Q: The target is a metallopeptidase domain-containing protein.

Target sequence: MDFPRKLAESDALADVFELVKRAVDAVLGRNRGGLMLALADLGNSPQGFLGAFYPIASNVIVMNKVPLVRIRETNPELYRHYAFYVLLHEYLHALGFVDELACREQARRIAETLFGPEHLVTQVATDFSRFFPSLVFPDAAWQPQELSLEFVPGFDRGSASYFR

Starting nanobody sequence: QVQLVESGGGLVQPGGSLRLSCAASGFTFSIYIMGWYRQAPGKQRELVARFLGRVITDYADSVKGRFTISGDNAKNTVYLQMNSLKPEDTAVYYCNAERPRGAFYPGRDDYWGQGTQVTVSS

This is the structural model for those sequences.
Amino acid sequence: MDFPRKLAESDALADVFELVKRAVDAVLGRNRGGLMLALADLGNSPQGFLGAFYPIASNVIVMNKVPLVRIRETNPELYRHYAFYVLLHEYLHALGFVDELACREQARRIAETLFGPEHLVTQVATDFSRFFPSLVFPDAAWQPQELSLEFVPGFDRGSASYFR
Amino acid sequence: QVQLVESGGGLVQPGGSLRLSCAASGFTFSIYIMGWYRQAPGKQRELVARFLGRVITDYADSVKGRFTISGDNAKNTVYLQMNSLKPEDTAVYYCNAERPRGAFYPGRDDYWGQGTQVTVSS
């Protein structure tokens, strides 16, 4: 499969995630289904922000919509690369890769194997702060008073529920 | 500085009810995984209930249908309503706040309260 071309052809986050699943399967032979994606405002701080997370033993990836909006407005050429890396990282957690440093190194290795060392996905996986410094480190910390979710339709399309 | 302060524990008869409170200060808990854990003497600490906003609410099988976790964002306080209490619910109950880790936030901030004793005895 030509992963760089397939990523360039992806539009919605659900399409990017299908490619993430294929990437992990191709390199690790691992997969799972039954996942949902929720977008939420997760805040930020001068020390950085949370791009997304996966609550252990759940079926939901929660992705921070603040950097998504900012990247679309300021660096739209990097949107797919950011989304791919963030979803890849959380999918590895959903597969049971719980150690954060090992998970980041595994994600970087998958990106390098399928996209090559110079591709933007691999570069983001290697040194995120270099590509998104103003999005990651705002002047003042901010946190939302309430968590409001927006579920992404058509996420994890290969999943079958017993009663769908 | 982050603090979690539990209250509401005590001695109660089997079948009774208690409500535990966990007051958080130094952070806004809405984007943390808030949880209640318990530890009986000689046993390992176990998850009782956890929630993240309106996204996720999980309970240990042993407490489903009897315990309810909830939050009050205005008071920055998390509650555990415990109904139909049994002697096996006797434990020290701890409040926990876990900032989710993921891409671009490799560390995690786990905060624990000091615990409140719940004793269910006839």

Every structure and outcome here is computed, with nothing measured in a lab. Numbering each chain sequentially, should the binder's CDR2 swap R50F be avoided?

A: Yes, predicted binding drops. R50 hydrogen-bonds to the backbone of target I56, which a phenylalanine side chain cannot do. With F50 the binder has no reliable placement on the target, so blaming the missing bond is an inference.

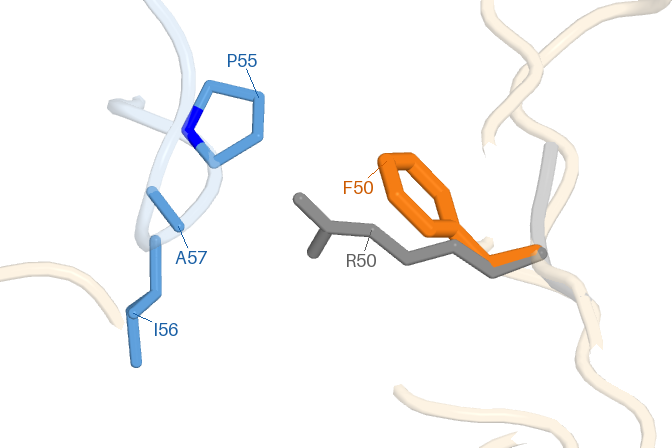
R50F laid onto the earlier design's pose, with the old side chain gray, the new one orange, and target P55, I56 and A57 blue. In every panel, a dashed line is a polar contact in that particular model; the text follows the consensus of the predictions, so the two can differ.

Q: Does R54N, also in CDR2, leave the predicted affinity intact?

A: Yes, it is predicted to stay about the same. R54 has no consistent partner, and asparagine only grazes target L149, suggesting that this side chain contributes little. Binder F104 and Y105 lose their packing against target Y82 and L50, respectively, at no evident cost. The starting sequence remains the working design.

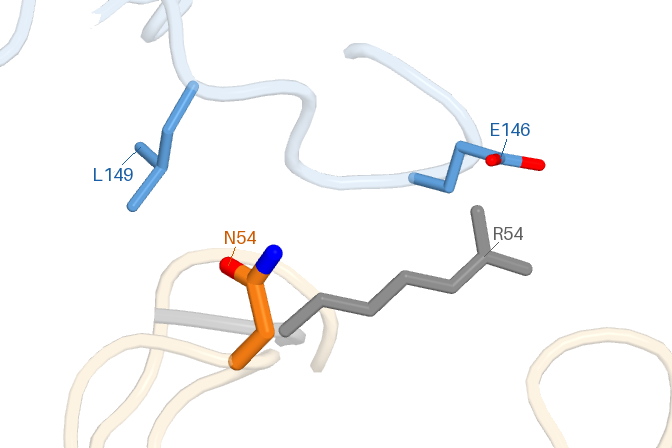
R54N, shown with target E146 and L149.

Q: Would the R50M design be preferred over the working design for engaging the target?

A: No, the working design is predicted to bind better. Methionine is long and flexible like arginine, but cannot donate the hydrogen bond to target I56, and no dependable binding arrangement emerges. Length alone seems insufficient here.

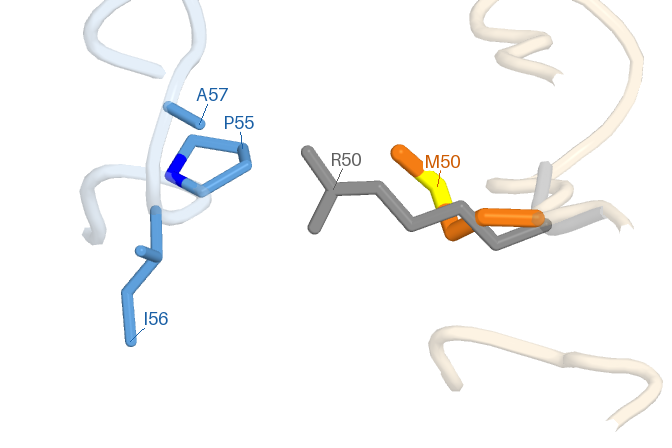
R50M overlaid on the earlier design's pose, with target P55, I56 and A57.

Q: Which way does the affinity move with R50Y in CDR2 plus P100F, G102N and F104Y in CDR3?

A: Downward, in the prediction. Beforehand, R50 bonds to target I56, P100 rests on target F53, G102 lies near target H89, E90 and E100, and F104 sits against target G51, Y82, Y85, V86 and F128. Afterward the binder's position is uncertain, and no single swap can take the blame.

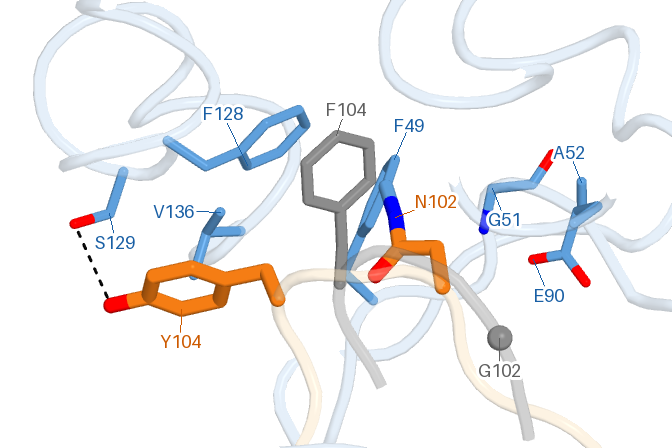
F104Y and G102N, with target residues including F49, G51, E90 and F128.

Q: Should the combination of Y32R in CDR1, I56F in CDR2, and F104S and Y105E in CDR3 be avoided?

A: Yes, modelled binding weakens. Y32 has no regular contact to lose, but binder I56 leans on target P55, Y105 on target L50, and F104 on the hydrophobic patch around target Y85. The new design has no trustworthy fit. Trading aromatic rings for polar groups may matter, but the effects cannot be separated.

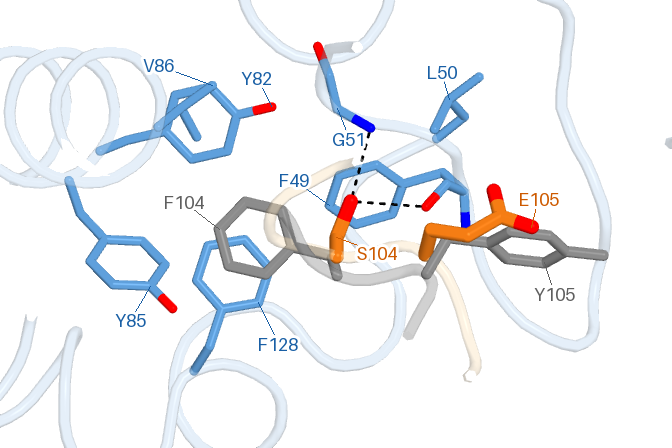
F104S and Y105E, with target residues including L50, Y82, Y85 and F128.

Q: Does R50H leave the modelled affinity intact?

A: No, predicted affinity falls. Histidine can donate a hydrogen bond, but it is shorter than arginine and mostly uncharged, and the binder again lacks a clear placement. Taken with R50F and R50M, this suggests that the starting design relies on arginine's long polar reach to the backbone of target I56.

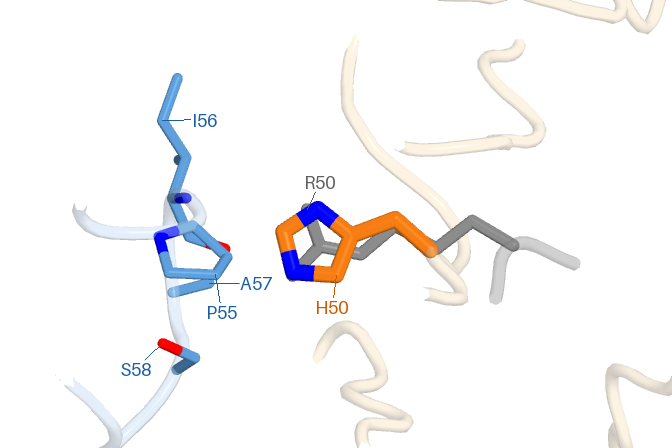
R50H, shown with target P55, I56, A57 and S58.

Q: Would F104G, in CDR3, be preferred over the working design?

A: Yes, it is predicted to bind better and becomes the working design. The ring's packing against target G51, Y82, Y85, V86 and F128 gives way to faint contact with target F49 and F128. Elsewhere, binder T28 gains a backbone hydrogen bond to target Q143 and contact with Q145, while binder V55 meets target P55. Shedding the ring may let the whole binder settle differently, so even a well-packed side chain can be worth questioning.

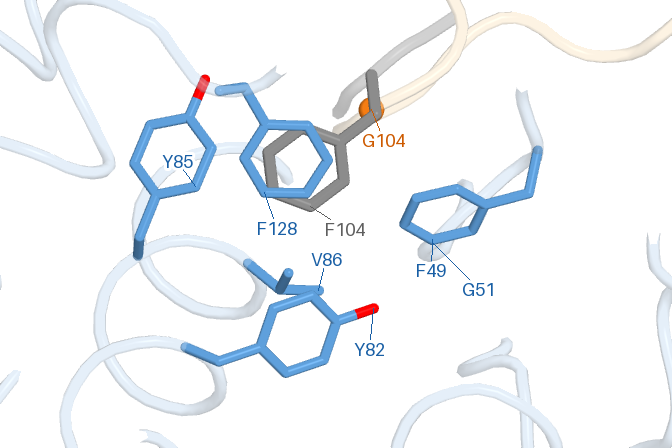
F104G, with target F49, G51, Y82, Y85, V86 and F128.

Q: In which direction does the neighboring swap Y105K move the affinity?

A: Upward, as computed, and K105 is carried forward. Tyrosine's packing against target L50 disappears, but the backbone-to-backbone hydrogen bond with target F49 survives, and binder Y32 gains a hydrogen bond to target Q143. The main chain appears to matter more here than the ring. Lysine makes no salt bridge that would explain the gain.

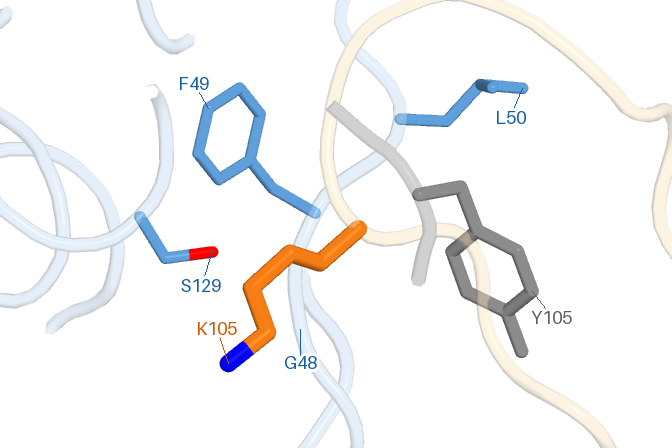
Y105K, shown with target G48, F49, L50 and S129.

Q: Should S30L, in CDR1, be avoided?

A: As a lone swap, yes: predicted binding drops sharply. Serine hydrogen-bonds to the backbone of target P144 and contacts E146. Leucine gives up that bond and lies along target P144 through L147. Binder R50 regains its bond to target I56, which has lapsed in the working design, but binder T28 loses target Q143 and Q145, and binder I31 loses target P144. The extra bulk may unsettle the rest of CDR1.

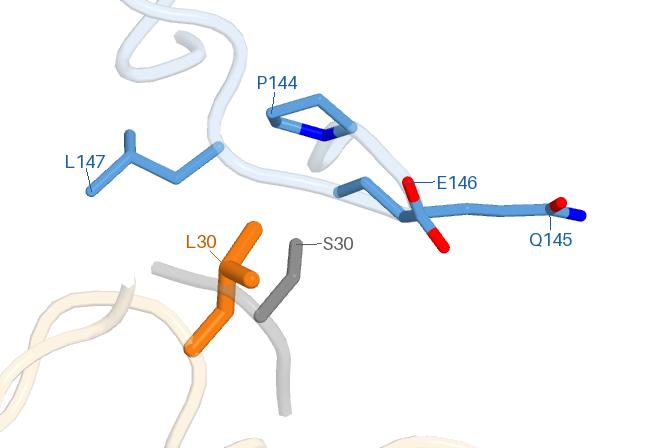
S30L, shown with target P144, Q145, E146 and L147.

Q: Does the expected affinity survive I33T, also in CDR1?

A: No, it is predicted to drop. Neither isoleucine in the working design nor the smaller, more polar threonine holds a stable target contact, so the effect is probably indirect. Binder R50, L52 and V55 gain contacts with target I56, P55 and V60, respectively. Meanwhile, binder T28 and Y32 lose their hydrogen bonds to target Q143, and binder I31 leaves target L42.

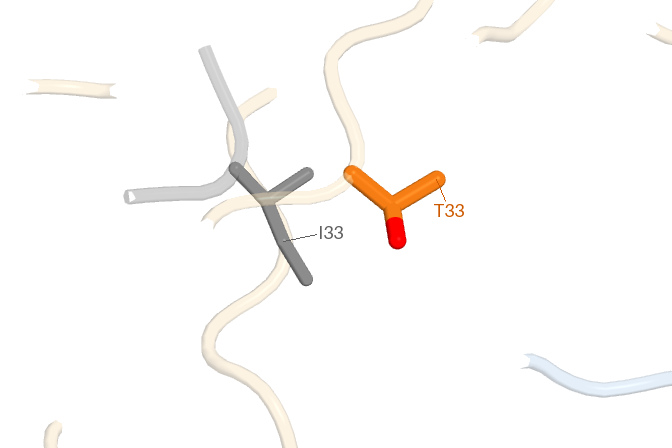
I33T, with no target residue close enough to be drawn.

Q: Would a design with L52E in CDR2 and R101L, G104D and P106Y in CDR3 be preferred?

A: No, the working design is expected to bind far better. Its L52 nestles against target F53 and L147, while its R101, G104 and P106 only skim the target. The new design cannot be placed with confidence. A charge against those hydrophobic residues is a plausible cost, though any of the swaps could contribute.

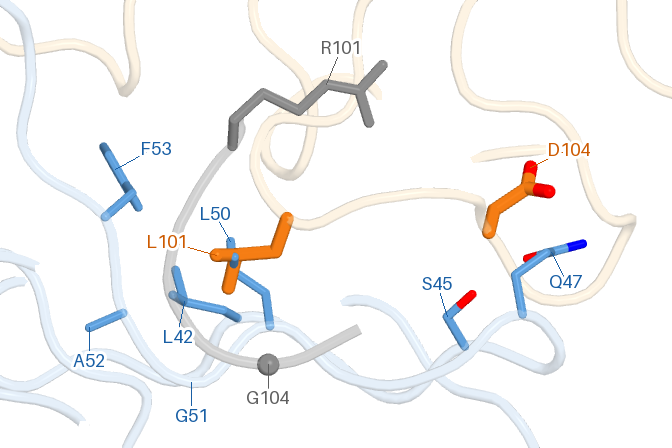
R101L and G104D laid onto the earlier design's pose, with target residues including L50, G51, A52 and F53.

Q: Where does the affinity go with G102H in CDR3?

A: Steeply downward, by prediction. G102 hydrogen-bonds through its backbone to target E100, and with histidine no convincing complex emerges. Glycine's lack of a side chain may be what lets the loop approach this helix so closely.

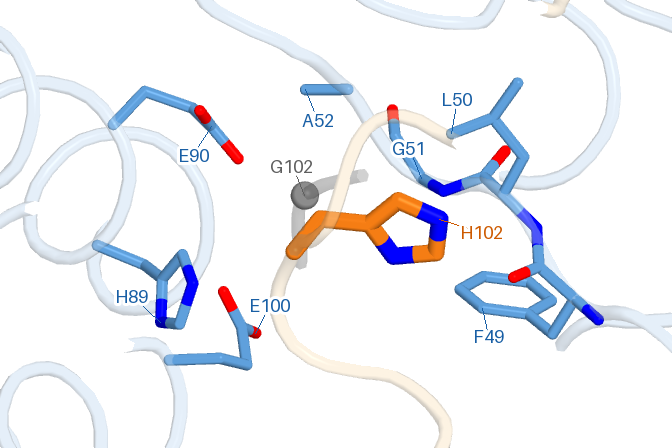
G102H, with target residues including L50, H89, E90 and E100.

Q: Should S30L and I33T in CDR1, combined with R54G and V55I in CDR2, be avoided?

A: No, together they boost predicted binding, and all enter the working design. L30 again trades serine's hydrogen bond for packing along target P144 through L147. T33 brushes target P55, and G54 grazes target F151 as well as L149. Where V55 touches target F53, P55 and L149, the larger I55 sits against V60 and L149.

Binder I31 shifts from target L42 to F53, binder L52 gains target P55, and binder R50 recovers its bond to target I56, although binder T28 loses its contacts. Since S30L and I33T each hurt alone, their effects seem to depend on context, but no individual swap can be credited.

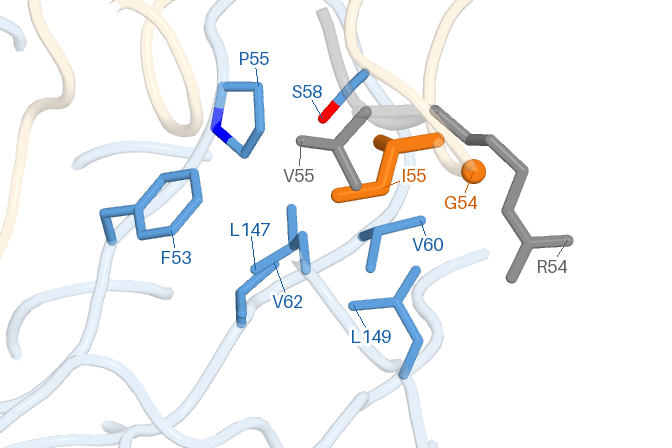
V55I and R54G, with target residues including F53, P55, V60 and L149.

Q: Does G104E, in CDR3, leave the computed affinity intact?

A: No, predicted affinity declines. Glycine lightly touches target F49, G51 and F128, and glutamate is just as loosely placed by target F49, L50 and E100. Binder A103 loses its backbone hydrogen bonds with target G51 and A52, and binder K105 leaves target G48. Added bulk, or repulsion from target E100, may disturb the backbone pairing.

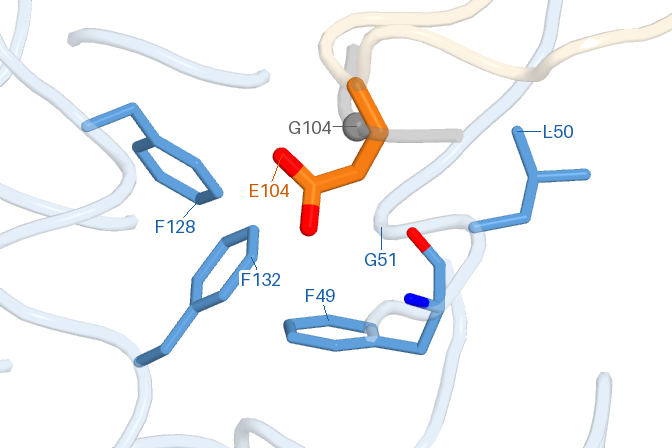
G104E, with target F49, L50, G51, F128 and F132.

Q: Would G102L be preferred over the working design?

A: No, the working design binds far better in the prediction. Leucine presses against target L50 and F53, and its backbone bonds to target H89 instead of E100. Binder L30, L52 and E98 lose packing against target Q145, F53 and I56, respectively. As with histidine, a large side chain here seems to disrupt the wider fit.

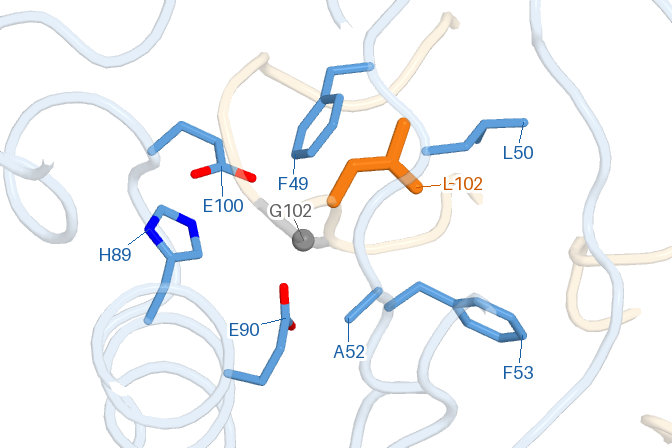
G102L, with target residues including L50, F53, H89 and E100.

Q: Which direction does the affinity take with G107P in CDR3?

A: Upward, as modelled, and the swap is kept. Neither residue makes lasting contact with the target. Binder R101 gains a hydrogen bond to the backbone of target V98, while binder K105 loses its packing against target G48. Proline restricts the backbone and may steady a useful loop shape, though the contacts do not establish that.

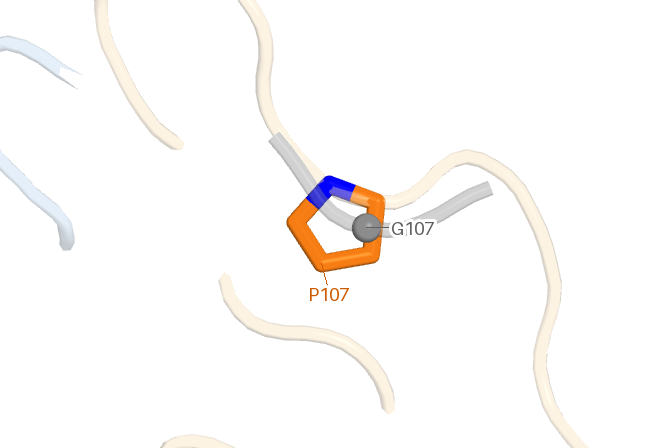
G107P, with no target residue near enough to appear.

Q: Which design comes out best overall?

A: The one carrying S30L, I33T, R54G, V55I, F104G, Y105K and G107P. It is predicted to bind far better than the start, with a confidently modelled interface.

Final sequence: QVQLVESGGGLVQPGGSLRLSCAASGFTFLIYTMGWYRQAPGKQRELVARFLGGIITDYADSVKGRFTISGDNAKNTVYLQMNSLKPEDTAVYYCNAERPRGAGKPPRDDYWGQGTQVTVSS

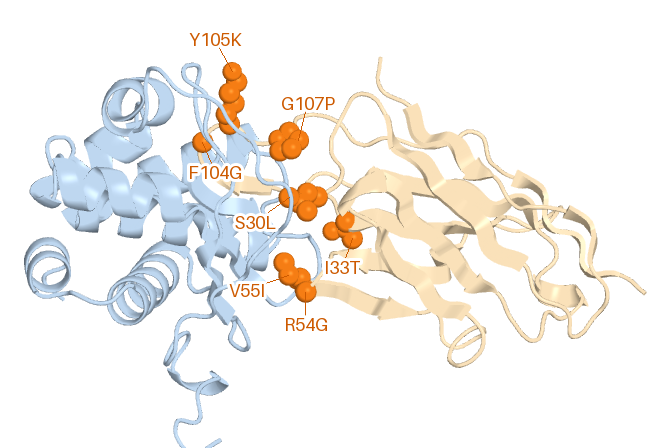
The whole final complex, with the target pale blue, the binder pale orange, and side chains that differ from the start as orange spheres.

Q: What does this target want from a binder?

A: The predictions favor a CDR3 that binds largely through its backbone. Binder R101 pairs with target Y54, A103 with target G51 and A52, and K105 with target F49, while the main chain of G102 and A103 bonds to target H89, E90 and E100. Glycine is preferred at binder positions 102 and 104, lysine over tyrosine at 105, and proline over glycine at 107.

Around that loop, they favor arginine at binder position 50, reaching the backbone of target I56, and aliphatic side chains for packing: L30 along target P144 through L147, I31 on target F53, L52 on target P55, and I55 on target V60 and L149. They argue against bulk at binder position 102, phenylalanine or glutamate at 104, aromatic residues or methionine at 50, and making S30L or I33T alone.